A phenylalanine sits in a loop, with a glutamate a few residues before it and an aspartate just after. It marks the site on our target, a DUF397 domain-containing protein from Nocardia, and the binder is a nanobody. All structures and binding effects here come from calculation, so none is an experimental finding.

Target sequence: MRSKWFKSSFSGSEHTCVEVRFAGDLVLVRDSKYLRDASNDPAAQPVIEVAAELWQVFLDLATGVEQGVFDGVPSVEVKGDGRVVLRAEDGTVLAYTSGEWDAFIAGIRSAEFCLVA

Starting nanobody: QVQLQESGGGLVQAGGSLRLSCAASGRTDSIKLMGWFRQAPGKEREFVAAIIIRYGIPKYVDSVKGRFTISRDNSKNTVYLEMNSLKPEDTAVYYCGAGVFYRRGTNRESAYDYWGQGTQVTVSS

Numbering runs sequentially along each chain. The target's phenylalanine is F70, flanked by E66 and D71, with L54, V57 and D60 on a nearby helix. The nanobody reaches this surface through its CDR2 and CDR3 loops. Mutations are always in the nanobody, and each mutant is compared with its parent, the best design so far.

## Mutant 1

L33T with N107D is predicted to bind better and becomes the parent. Neither position, in CDR1 and CDR3 respectively, makes steady contact with the target before or after, so the contacts do not explain the gain.

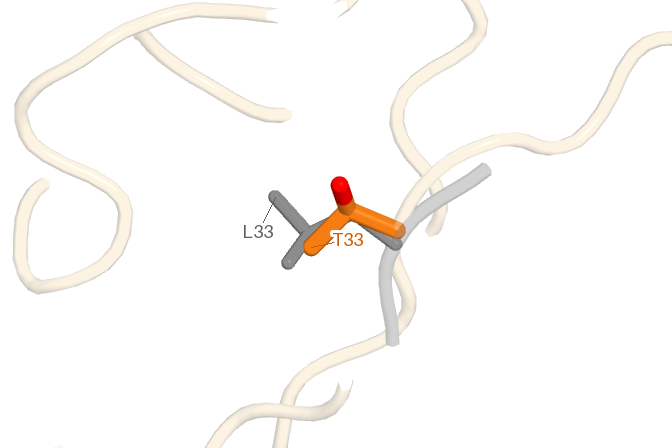
L33T, with no target residue near enough to draw; close-ups show old side chains in gray, new ones in orange and target residues in blue. In every panel, a dashed line is a polar contact in that particular model; the text counts only contacts that most of the models share.

## Mutant 2

Y55I, Y102S and T106G together are strongly disfavored by the calculation, which finds no reliable pose. In the parent, Y55 of CDR2 lies against the target's V57, D60 and F70 and hydrogen-bonds to D60. In CDR3, Y102 touches F70 and bonds to E66, while T106 bonds to D71. Removing both rings and all their hydroxyls, along with the threonine's, probably costs too much.

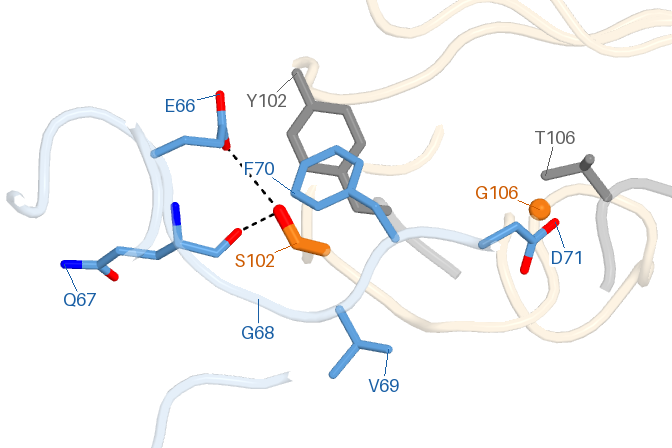
Y102S and T106G beside the target loop from E66 to D71.

## Mutant 3

With T33L and T106L, the nanobody is predicted to bind much worse. Position 106 keeps its backbone hydrogen bond to the target's D71 but loses the side-chain one, and the binder's R54 gains packing against E66. Position 33 still makes no steady contact, yet its return to leucine could share the blame.

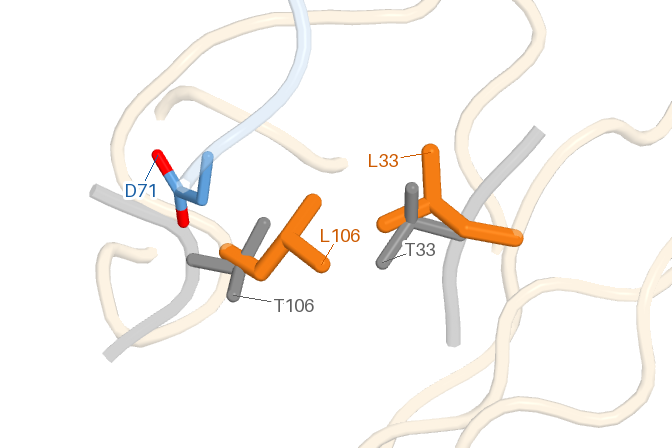
T106L and T33L, with target D71.

## Mutant 4

G99S, F101V and T106I leave predicted binding about unchanged, so the parent stays. CDR3 positions 99 and 101 have no steady target contacts either way. Isoleucine at 106 gives up the same bond to D71 as leucine did, which suggests that this loss alone does not explain the previous drop.

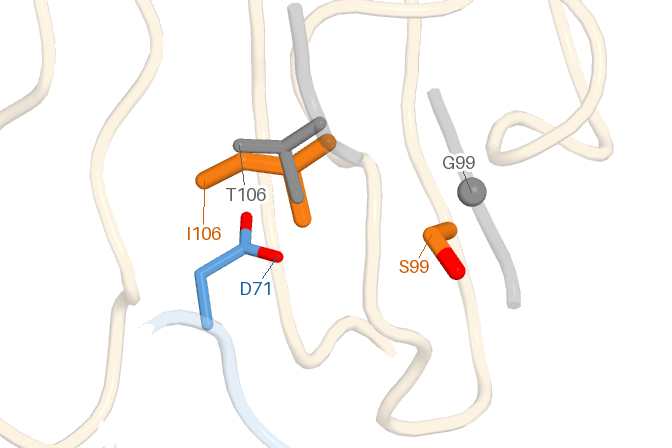
T106I and G99S, with target D71.

## Mutant 5

The calculation strongly disfavors Y55L, R104K and G105E, leaving the pose uncertain. The parent's R104, in CDR3, rests against the target's V69 and F70, hydrogen-bonds to the backbone of F70 and V73, and forms a salt bridge with E89. Lysine keeps the charge but has fewer hydrogen-bond donors. Glutamate at 105 might repel D71, and leucine cannot supply Y55's bond to D60.

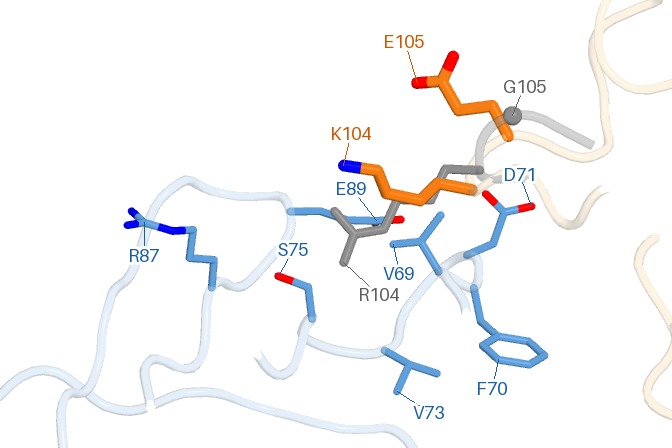
R104K and G105E laid onto the parent's pose, near target V69, F70, D71, V73 and E89.

## Mutant 6

Y102E, R104K and G105T are predicted to bind far worse, with no trustworthy pose. An acid replaces the tyrosine that bonded to the target's E66, inviting repulsion. Threonine adds bulk where glycine's backbone meets D71, and R104 is again missing. Any of these could contribute.

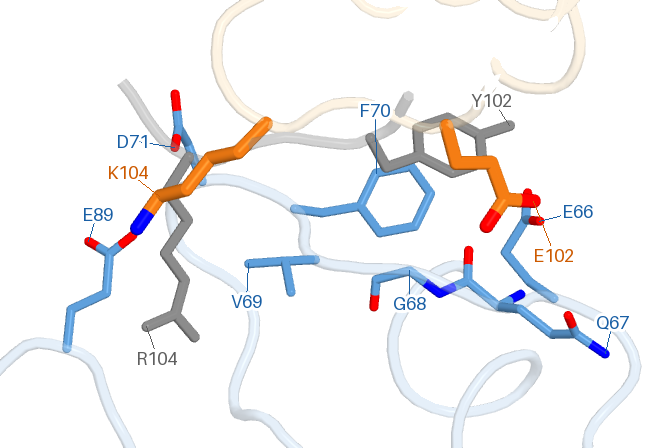
R104K and Y102E, with target E66 through D71 and E89.

## Mutant 7

The combination of I52Y, K59H and Y102G is favored by the calculation and becomes the parent. In CDR2, Y52 keeps the contact with the target's F70 and adds a hydrogen bond to D71's backbone, while H59 loses lysine's salt bridge to D71. G102 trades the ring's contacts for a backbone-to-backbone bond with V69.

Elsewhere in the binder, K32 pairs with E66, R54 bonds to V65's backbone, and Y55 leaves F70 and gains a bond to E66. The benefit may lie in this wider rearrangement.

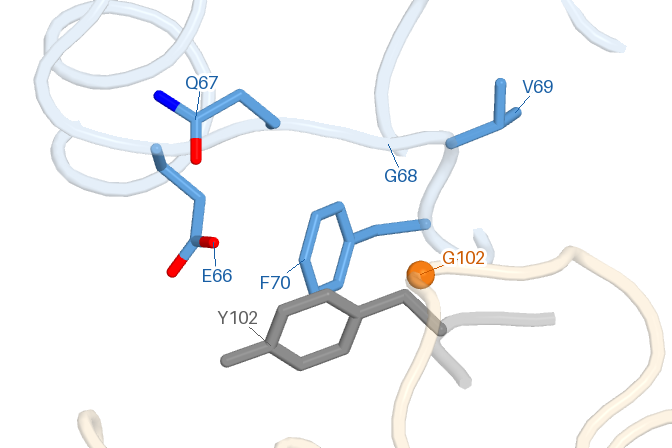
Y102G beside target E66, Q67, G68, V69 and F70.

## Mutant 8

I57F with R103P is predicted to bind much worse, and no dependable pose emerges. In CDR2, I57 fits against E53 and L54 on the target helix, where a ring may be too bulky. In CDR3, R103 shares a backbone hydrogen bond with V69, which proline, rigid and lacking an amide hydrogen, could disrupt.

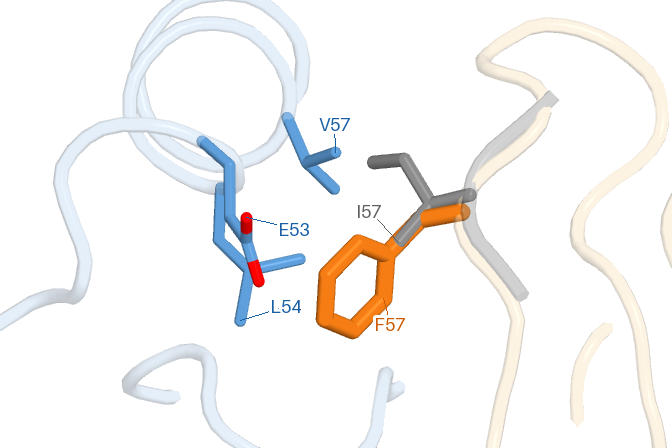
I57F near target E53, L54 and V57.

## Mutant 9

Y52F and Y55F are disfavored by the calculation. Both rings still lie against the target, but the hydrogen bonds from 52 to D71's backbone and from 55 to D60 and E66 vanish. The binder's R54 gains a salt bridge to D60 while losing its bond to V65, I57 leaves E53, and R104 loses a backbone bond to V69. Since only the hydroxyls are removed, at least one apparently matters.

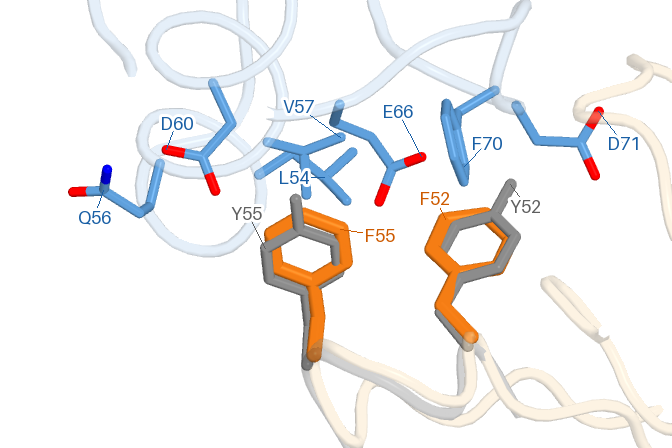
Y55F and Y52F, with target V57, D60, E66, F70 and D71.

## Mutant 10

Y52F, Y55K and G102A give a design predicted to bind far worse, without a credible pose. Lysine might seem suited to the target's acidic D60 and E66, but it lacks the flat ring that covers V57. Position 52 also loses its hydroxyl, and 102 gains a methyl group near V69, so the cause is not isolated.

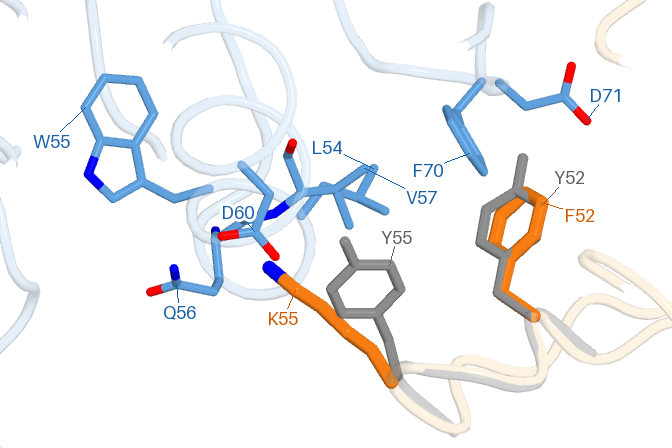
Y55K and Y52F laid onto the parent's pose, near target V57, D60, F70 and D71.

## Mutant 11

Y55F, I57K and G105S are heavily disfavored, and the calculation cannot place the nanobody reliably. Y55F already kept a pose in mutant 9, which casts suspicion on its companions here. Lysine puts a charge by the target's hydrophobic L54, and serine may disturb the backbone approach to D71.

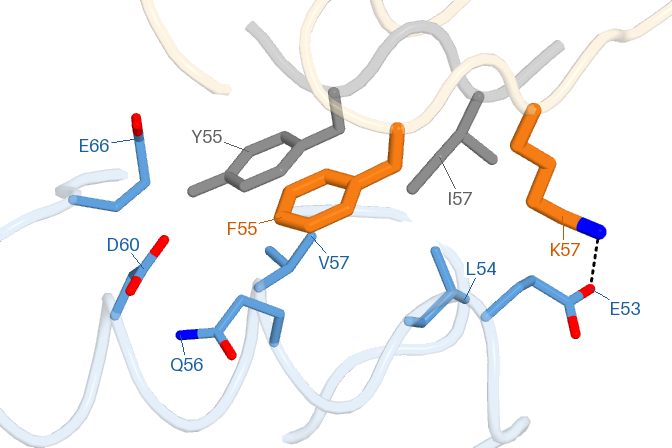
Y55F and I57K, with target E53, L54, V57, D60 and E66.

## Mutant 12

Carrying R54N, Y55R and G105A, the nanobody is predicted to bind much worse, its pose unresolved. Neutral asparagine cannot keep the salt bridge from R54, in CDR2, to the target's E66. Moving the charge to position 55 sacrifices the tyrosine's ring, and alanine may crowd the spot by D71.

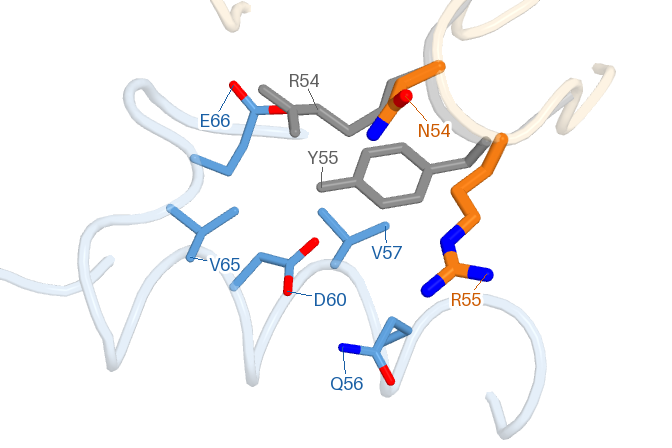
Y55R and R54N laid onto the parent's pose, near target V57, D60, V65 and E66.

## Mutant 13

I57P, G102H and R103I are strongly disfavored by the calculation, with no convincing pose. Proline could reshape CDR2 where it meets the target's E53 and L54. The other mutations alter the CDR3 stretch whose backbone pairs with V69, possibly shifting it.

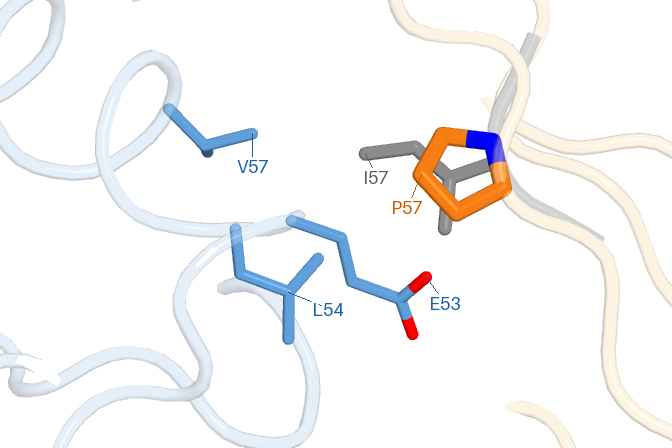
I57P near target E53, L54 and V57.

## Mutant 14

Y52M, G102Y and T106I are predicted to bind far worse. M52 touches the target's V57 and F70, and Y102 packs against E66 and F70 while keeping the V69 bond. However, the bond from 52 to D71 disappears, and 106 retains only its backbone bond there. The binder also loses hydrogen bonds from R54 to V65, Y55 to E66 and R104 to V69. The added packing seemingly cannot offset these losses.

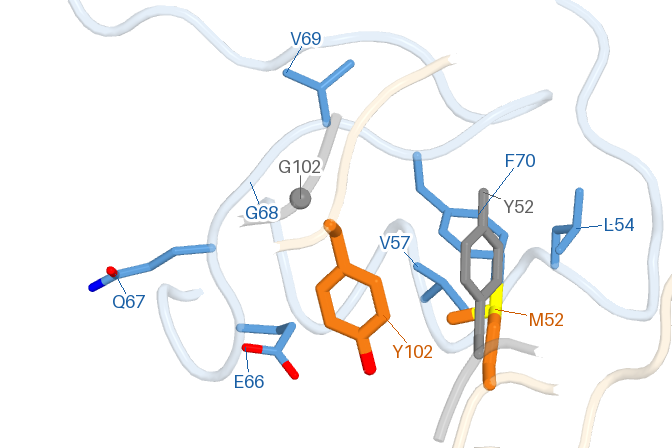
G102Y and Y52M, with target L54, V57 and E66 through F70.

## Mutant 15

Y52I, G99A and G102N are predicted to bind better, making this the parent. N102 keeps the backbone bond to the target's V69, nestles against G68 and F70, and hydrogen-bonds to E66 and the backbone of Q67. Its compact amide plausibly suits this loop, though the mutation is not tested alone. I52 touches F70 without bonding to D71, and A99 makes no steady contact. The binder's K32 salt bridge and R104's backbone bond to V69 are lost.

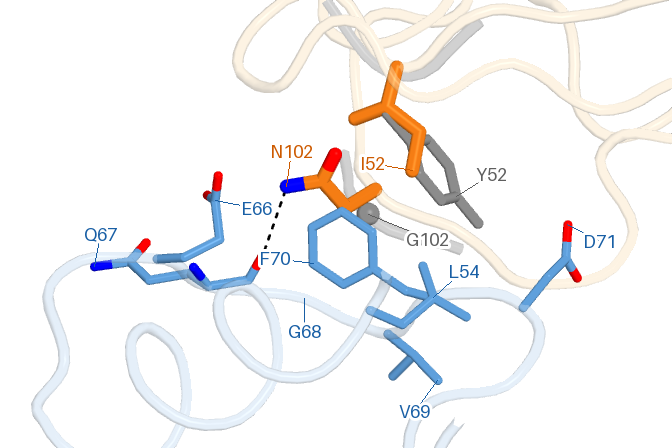
G102N and Y52I, with target L54 and E66 through D71.

## Mutant 16

The calculation disfavors R54K, F101E and N102Y. K54 preserves the salt bridge to the target's E66, and position 101 still has no steady contact. Y102 bonds to E66 and touches F70 but loses asparagine's contacts with Q67, G68 and V69. The binder's R103 also loses its V69 bond, and Y55 swaps its E66 bond for packing on F70. Poorer backbone pairing is a likely contributor.

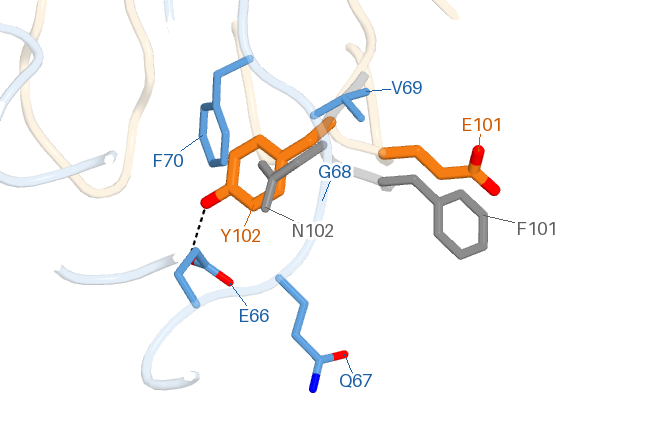
N102Y and F101E, with target E66 through F70.

## What the target wants

Mutant 15 is the best overall, with a confidently modelled interface, and is predicted to bind far better than the start. It carries L33T, K59H, G99A, Y102N and N107D.

Final nanobody: QVQLQESGGGLVQAGGSLRLSCAASGRTDSIKTMGWFRQAPGKEREFVAAIIIRYGIPHYVDSVKGRFTISRDNSKNTVYLEMNSLKPEDTAVYYCGAAVFNRRGTDRESAYDYWGQGTQVTVSS

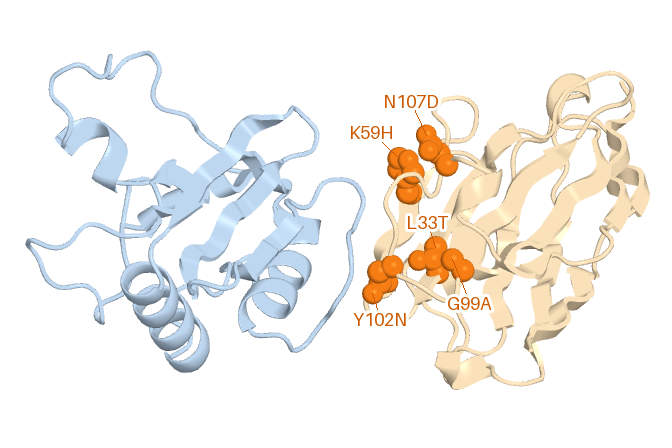
The final complex, with the target in pale blue, the binder in pale orange and side chains that differ from the start as orange spheres.

In CDR2, the predictions favor isoleucine or tyrosine at 52 against the target's F70, a positive charge at 54 for E66, and isoleucine at 57 against L54. Tyrosine at 55 offers both a ring for V57 and a hydroxyl for D60 and E66.

In CDR3, they favor a backbone that pairs with the target loop: a small residue at 102, best seen with asparagine, and 103 alongside it at V69. Arginine at 104 reaches E89 and the backbone of F70, V73 and R87. Glycine at 105 and threonine at 106 hold D71, although isoleucine at 106 can be tolerated.

Every mutant replacing Y55, I57, R104 or G105 is disfavored, as are those introducing proline or putting an acid at 102 or 105. These mutations always come with others, so each warning is an inference. The predictions suggest avoiding such changes, and avoiding extra bulk that costs hydrogen bonds to the loop around F70.